# Exploring a minibinder for Yarrowia YALI0A21098p

Target, YALI0A21098p (possibly a single domain of it): MNTKELFGGALTALVPTSFADASQFRQVPDTQEVFVDDGPAEESLIFDILEKISDADDTAIKTHFGEIVAINGGESRIVTSEQLQGTEYPIWTCLGEQETKKWGKESEELTKVTICVALIRLEKVSTDIVISYNVLKGERAQEGYERLKEIAKSFKVNDWNLFG

Starting binder: MDFKEFYIYLRKRREFDKDELRRLLIQYFADISPEELERLVRILHQLYFLDKQRYFAYEEEEEGGGRRRRRRRRRR

Here is the predicted structure of the unmutated complex.
Amino acid sequence: MNTKELFGGALTALVPTSFADASQFRQVPDTQEVFVDDGPAEESLIFDILEKISDADDTAIKTHFGEIVAINGGESRIVTSEQLQGTEYPIWTCLGEQETKKWGKESEELTKVTICVALIRLEKVSTDIVISYNVLKGERAQEGYERLKEIAKSFKVNDWNLFG
Amino acid sequence: MDFKEFYIYLRKRREFDKDELRRLLIQYFADISPEELERLVRILHQLYFLDKQRYFAYEEEEEGGGRRRRRRRRRR
């Protein structure tokens, strides 16, 4: 993974080197950075800048995961959750799963997607940074979660004026 | 046609698989190498999945999900 400039360089984080910047192919909202794997694993990485929610730290990650999966509809669960240690800002992560309709076809068949989430709370600017790493192949779920944790640990704020 | 215009066209379609995406890419883009074709199929298929699962914020909608904050205009 290589360090990438996000949001004009105001933020930086590690991004897998094989991931393409979605902005090359579509307009990306100015509160998001989106990267997609150009290899056969077909994984994706999304950075979201959100208003800090009022939930306590240990419940905030569950609320953010719940909001992500609620959009898609379908049964979901958190497999594991943890707070990363030794970080400059509070970082909570979870490995979750969601059953969703099979992509690209009308079908009753459901498929399971692994959704790894990191929450970085920037109290100074009342901001929740939400990082999502999506894994389509179940055998890669743990590796994707380890990548998400490395990405979250690498996160840096270089210019606080981004937030206003 | 550039890829951003092509993606707008893809978003208007209901559902398609990778074979149909491959066919459309060949139809609208001359001289795509087999290697680049497969790369684009994987990229665009994933972007379409993310779009249909509403991972992208929408300009005029405030449905589910977390709150979004605008900071600075970005060049994309």

All structures and binding effects here are computed, not measured.

## 1. R68S

Q: Binder R68, in the arginine-rich tail, grazes target I49 and L50. Does R68S raise, lower or preserve predicted binding?

A: It preserves it. Serine finds no steady partner, and the arginine probably contributed little. The starting binder remains the template, the best design so far.

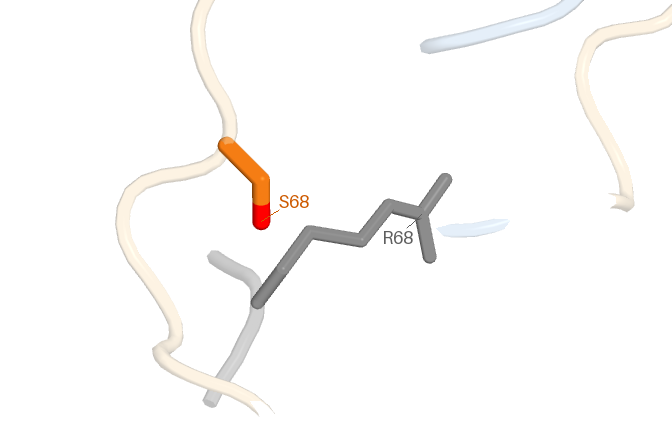
R68S, with no target residue close enough to draw; close-ups show old side chains gray, new ones orange and target residues blue. The close-ups each come from a single predicted structure, whose polar contacts are dashed; a bond that most other predictions lack is treated as absent in the text.

## 2. R39Y and Q46V

Q: In binder helix 3, R39 forms a salt bridge with target D38, while Q46 touches target V36 and E42. Should I prioritize R39Y with Q46V?

A: No particular reason; predicted binding is unchanged. Y39 lies against target F25 and D38, perhaps offsetting the lost bridge, and V46 keeps glutamine's partners.

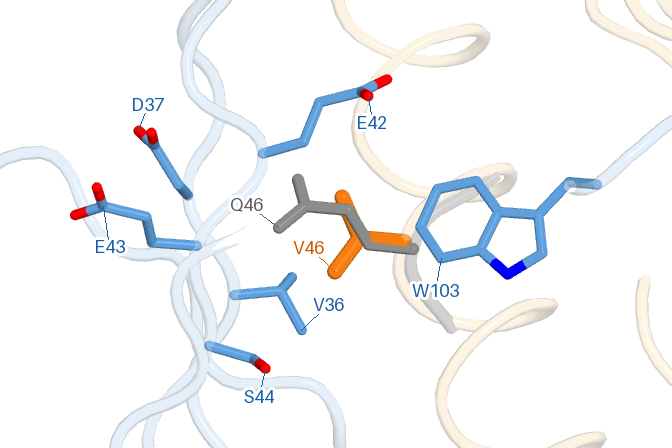
Q46V among target V36, E42 and W103.

## 3. K18Y

Q: K18, in binder helix 2, makes a salt bridge with target E42. Is K18Y a predicted upgrade?

A: No, more of a sidegrade. The tyrosine meets target W103, so an aromatic contact may compensate for the missing charge pair.

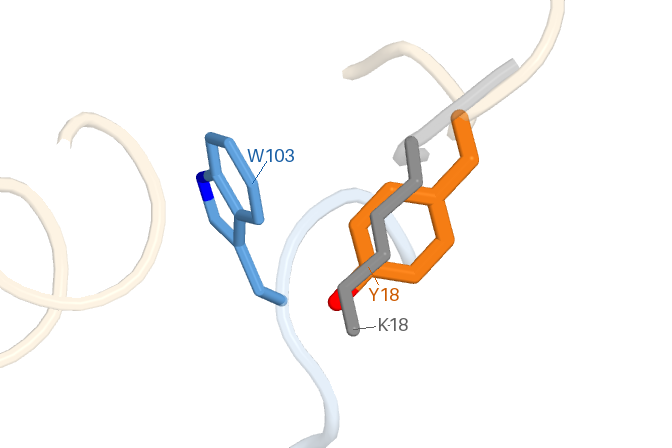
K18Y beside target W103.

## 4. K4M and I43Y

Q: Binder K4, in helix 1, hydrogen-bonds to the target's S23 backbone and touches its F25. Binder I43, in helix 3, nestles against target F25, V36 and D38. Does K4M with I43Y compromise predicted binding?

A: Yes, severely, and the model can no longer place the binder reliably. Tyrosine may crowd the patch, and methionine cannot donate lysine's hydrogen bond, but either swap could be responsible.

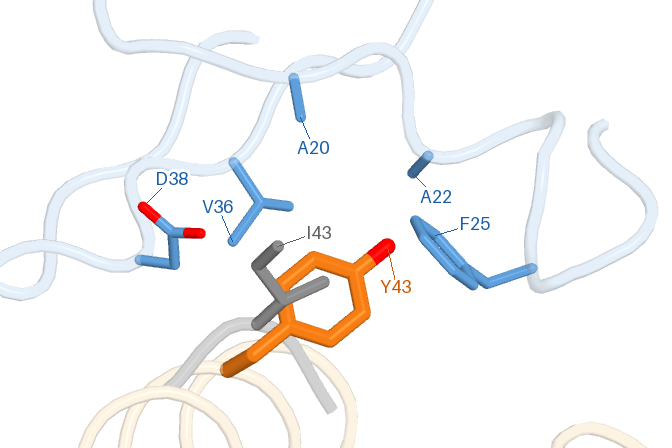
I43Y with target F25, V36 and D38.

## 5. Q53M

Q: Q53, ending binder helix 3, touches target N72 and hydrogen-bonds to target T100. What happens to predicted binding with Q53M?

A: It probably improves, and this candidate becomes the template. Methionine keeps the N72 contact but loses the hydrogen bond. The contacts don't explain the gain, though a nonpolar side chain may be cheaper to bury here.

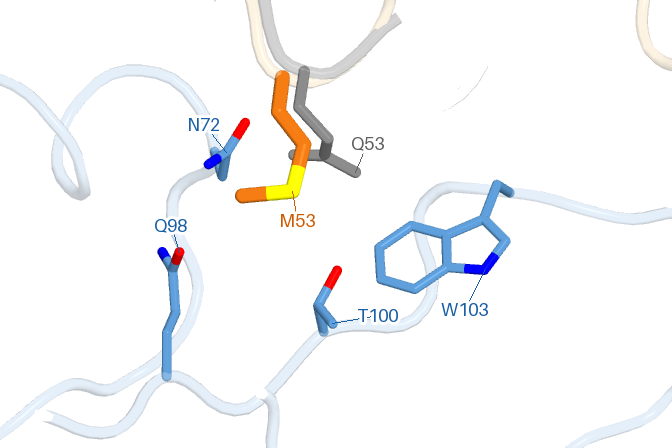
Q53M near target N72 and T100.

## 6. R42K

Q: Binder R42, in helix 3, hydrogen-bonds to the backbone of target D38 and G39. Does R42K raise, lower or preserve predicted binding?

A: It lowers it. Lysine touches both residues but loses the hydrogen bonds. Arginine's broad guanidinium group seems to offer something that charge alone cannot.

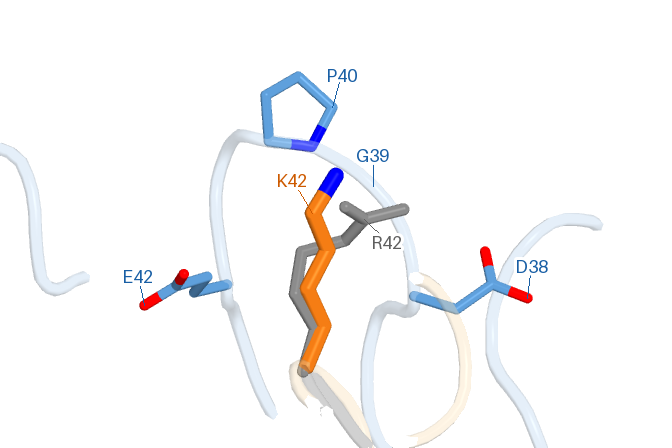
R42K beside target D38 and G39.

## 7. R73K

Q: R73, in the binder's tail, brushes target T31. Should I prioritize R73K?

A: No particular reason; expected binding is unchanged. Lysine makes no lasting contact, and there was apparently little to lose.

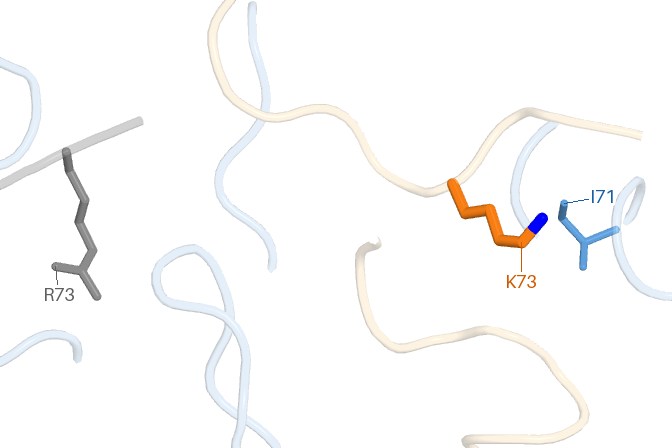
R73K with target I71.

## 8. K18Y

Q: In the template carrying M53, binder K18 still pairs with target E42. Is K18Y a predicted upgrade here?

A: No, a downgrade. The binder shifts, and tyrosine only skims E42. Without its earlier W103 contact, it may have nothing to offset the lost salt bridge.

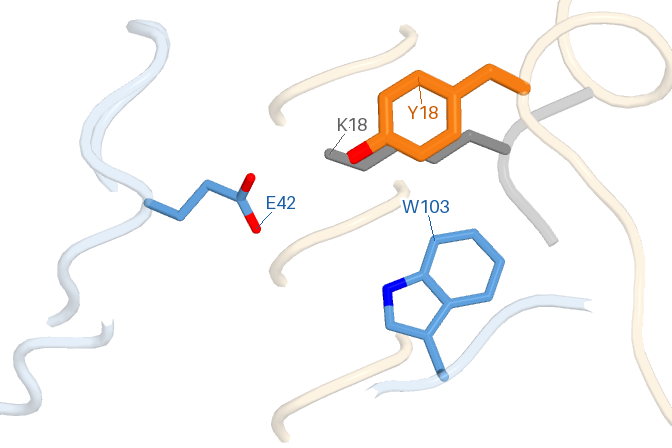
K18Y with target E42 and W103.

## 9. R74L

Q: Binder R74, in the tail, rests against target L162. Does R74L compromise predicted binding?

A: No, it matches the template. Leucine touches target T31, I49 and L162, while binder A57 loses its backbone hydrogen bond to target Q32. These changes may cancel.

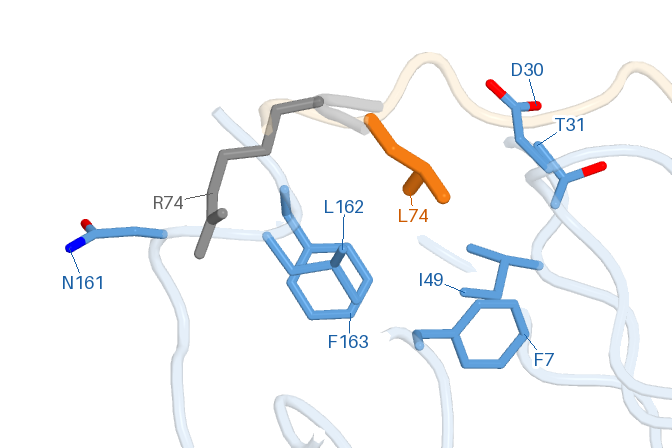
R74L among target T31, I49 and L162.

## 10. D17E and L50A

Q: Binder D17, in a loop, touches target K105, and binder L50, in helix 3, touches target S44. What happens to predicted binding with D17E and L50A?

A: It probably deteriorates. E17 grazes target W103, A50 meets target I46, and binder L44 and L47 lose hold of target F25. Alanine may leave the interface underfilled, but neither swap is tested alone.

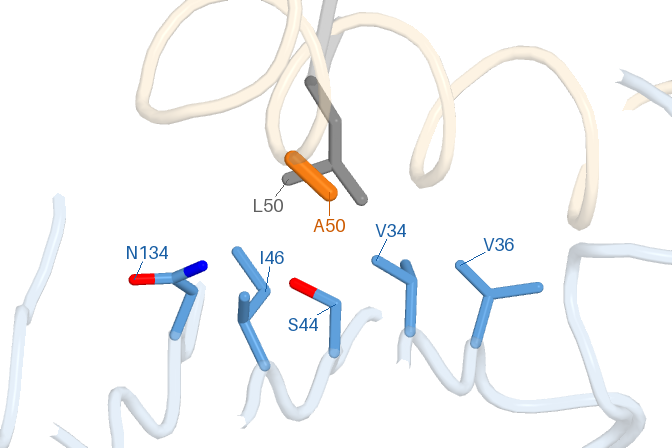
L50A near target S44 and I46.

## 11. Y55G and F56Y

Q: After helix 3, binder Y55 touches target I46 and I68 and hydrogen-bonds to target Q32 and N134. Binder F56 lies against target R26, P29 and V34. Does Y55G with F56Y raise, lower or preserve predicted binding?

A: It preserves it. The binder shifts, leaving G55 faintly touching target I71 and Y56 grazing target R26 and Q32. New contacts elsewhere, including binder R54 with target I68, may compensate.

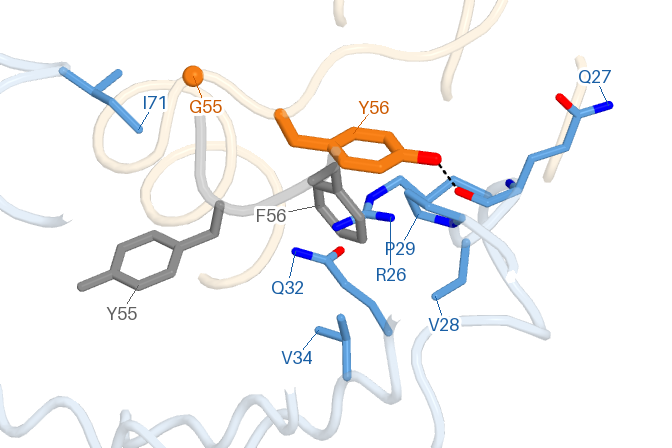
Y55G and F56Y with target R26, Q32 and I71.

## 12. Q46N

Q: Binder Q46 touches target V36 and E42, hydrogen-bonding to the latter's backbone. Should I prioritize Q46N?

A: Yes; predicted binding rises, and N46 joins the template. Asparagine keeps both contacts and now hydrogen-bonds to the backbone of target D37 and E43. The shorter amide probably fits these backbone groups better, and the valine tried earlier has no side-chain group to bond with them.

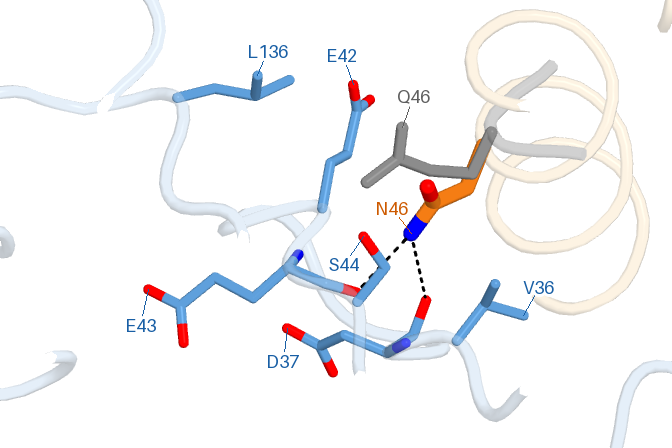
Q46N among target V36, D37, E42 and E43.

## 13. R73Y and R75H

Q: In the binder's tail, R73 brushes target T31 and R75 touches target L162. Is R73Y with R75H a predicted upgrade?

A: No, a sidegrade. Y73 contacts target F7, T31 and L162 and hydrogen-bonds to the target's D30 backbone, while H75 has no steady partner. Contacts from a presumably mobile tail may count for little.

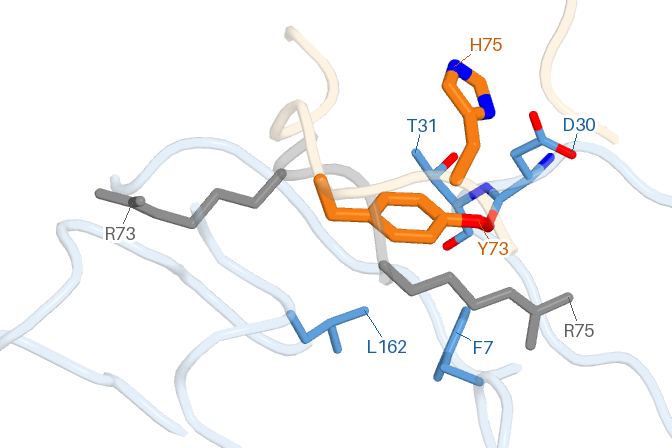
R73Y and R75H with target F7, D30, T31 and L162.

## 14. R54V

Q: Binder R54, just beyond helix 3, leans on target I71. Does R54V compromise predicted binding?

A: Yes, it does. Valine touches target I46 instead, while binder M53 loses target T100 and binder Y55 loses target N134. The short, branched side chain may unsettle its neighbours.

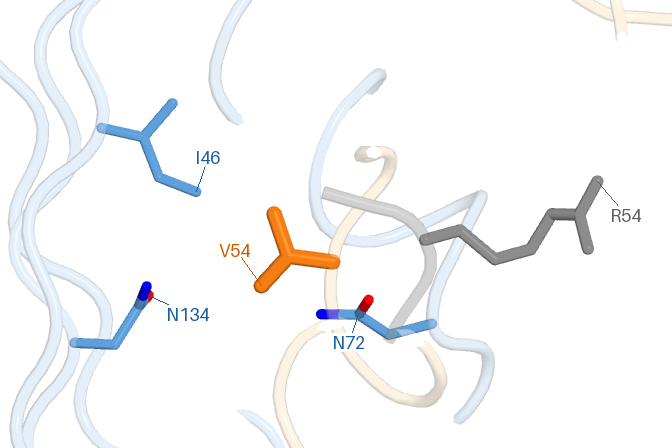
R54V with target I46, N72 and N134.

## 15. R68E

Q: Binder R68 now lightly touches target E67 and I71. What happens to predicted binding with R68E?

A: It probably stays level. Glutamate, like serine before it, finds no steady partner, suggesting that charge matters little here.

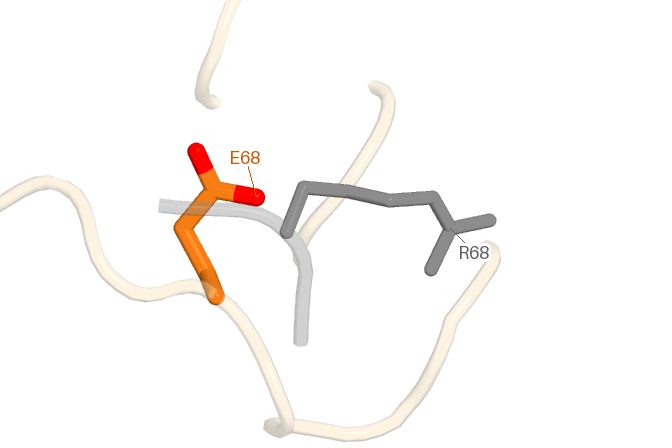
R68E, with no target residue near enough to draw.

## 16. L47I and R72S

Q: Binder L47, in helix 3, sits against target A22, F25 and V36, and tail residue R72 touches target L50. Does L47I with R72S raise, lower or preserve predicted binding?

A: It raises it, and both swaps enter the template. I47 keeps leucine's partners and adds target R26, while S72 only grazes target T31 and I49. Binder M53 gains a backbone hydrogen bond to target N72. This candidate alone cannot show which swap helps.

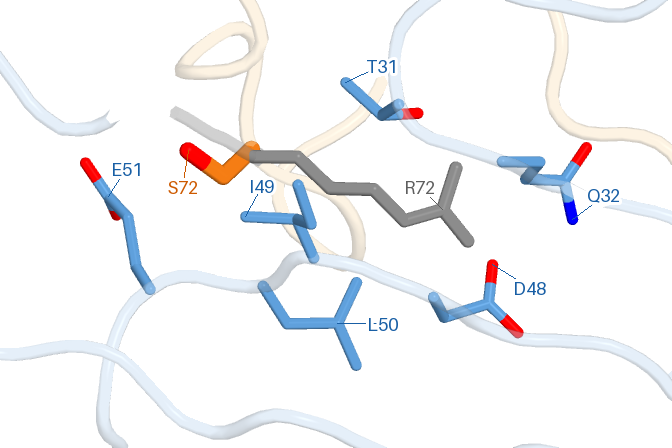
R72S near target T31 and I49.

## 17. I43V

Q: Binder I43 now contacts target A20, F25 and D38. Should I prioritize I43V?

A: No particular reason; modelled binding is unchanged, so I43 stays. Valine retains the same partners, suggesting that a slightly smaller branched side chain suffices.

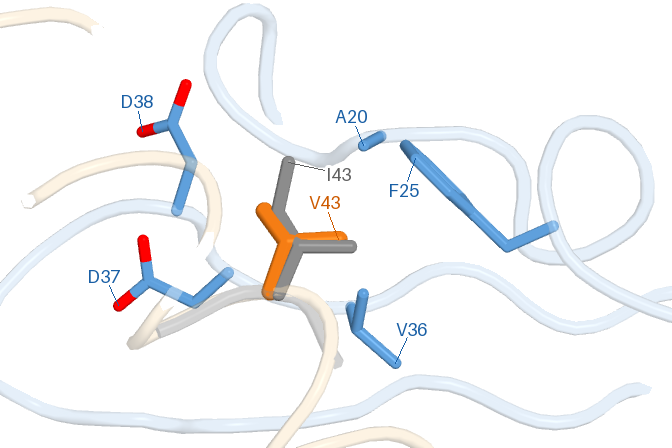
I43V against target A20, F25 and D38.

## 18. S72R

Q: Binder S72 skims target T31 and I49. Is restoring arginine with S72R a predicted upgrade?

A: No, a sidegrade, so S72 stays. Arginine touches T31 to no evident benefit. This points to L47I as the source of the earlier gain, perhaps because isoleucine's branching better fits the patch around target F25.

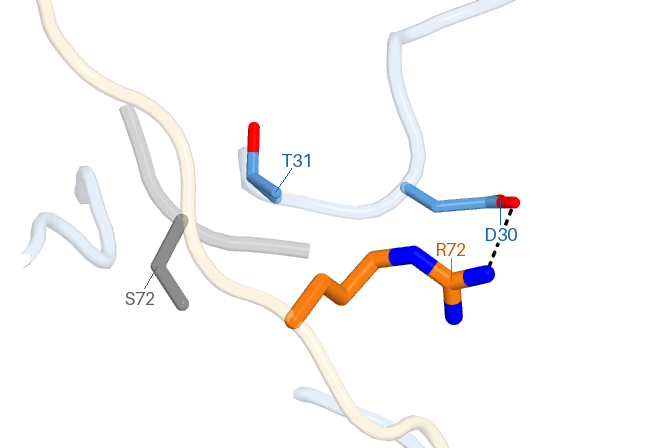
S72R beside target D30 and T31.

## 19. F49M

Q: Binder F49, in helix 3, lies against target W103, V113 and L136. Does F49M compromise predicted binding?

A: No, it matches the template, which keeps F49. Methionine retains only W103, but binder L50 and M53 now touch that tryptophan too, possibly making up the difference.

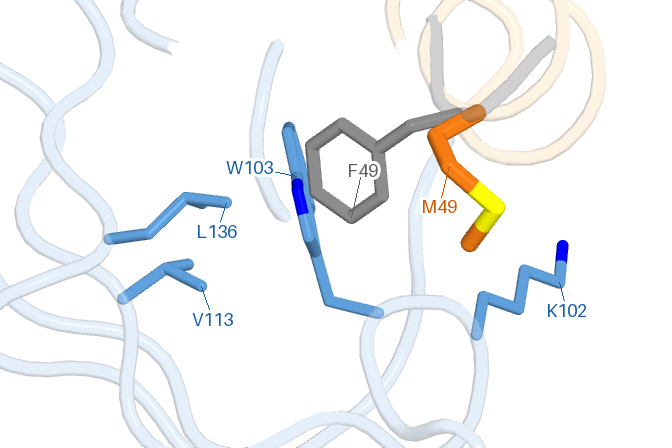
F49M with target W103, V113 and L136.

## What the predictions favor

The best design is candidate 16, carrying Q46N, L47I, Q53M and R72S. It is predicted to bind far better than the starting binder, with a confidently modelled interface.

Final binder: MDFKEFYIYLRKRREFDKDELRRLLIQYFADISPEELERLVRILHNIYFLDKMRYFAYEEEEEGGGRRRRRSRRRR

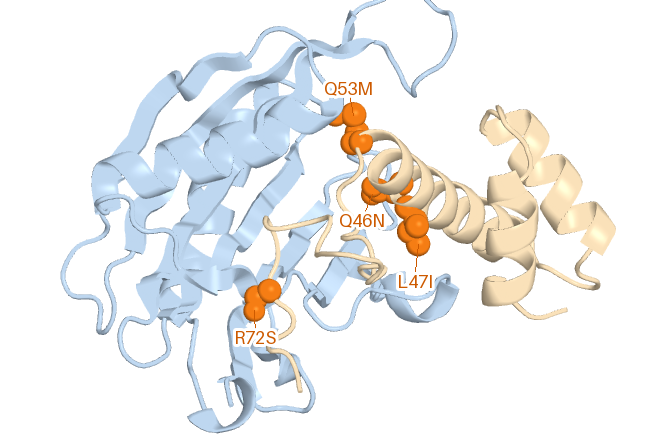
The final complex, with the target pale blue, the binder pale orange and changed side chains as orange spheres.

Binder helix 3 carries most of the interface. The predictions favor compact hydrophobic side chains against target F25: isoleucine at binder position 47, and isoleucine or valine at 43. They also favor asparagine at 46 and arginine at 42, both bonding to the target's backbone, and methionine at 53 beside target N72 and T100. Position 49 accepts phenylalanine or methionine against target W103.

The models advise keeping binder K18 for its salt bridge with target E42, and avoiding R42K and R54V. K4M with I43Y, and D17E with L50A, are unfavorable as pairs, with individual blame unresolved. The tail tolerates varied side chains, but no candidate that changes only the tail improves predicted binding.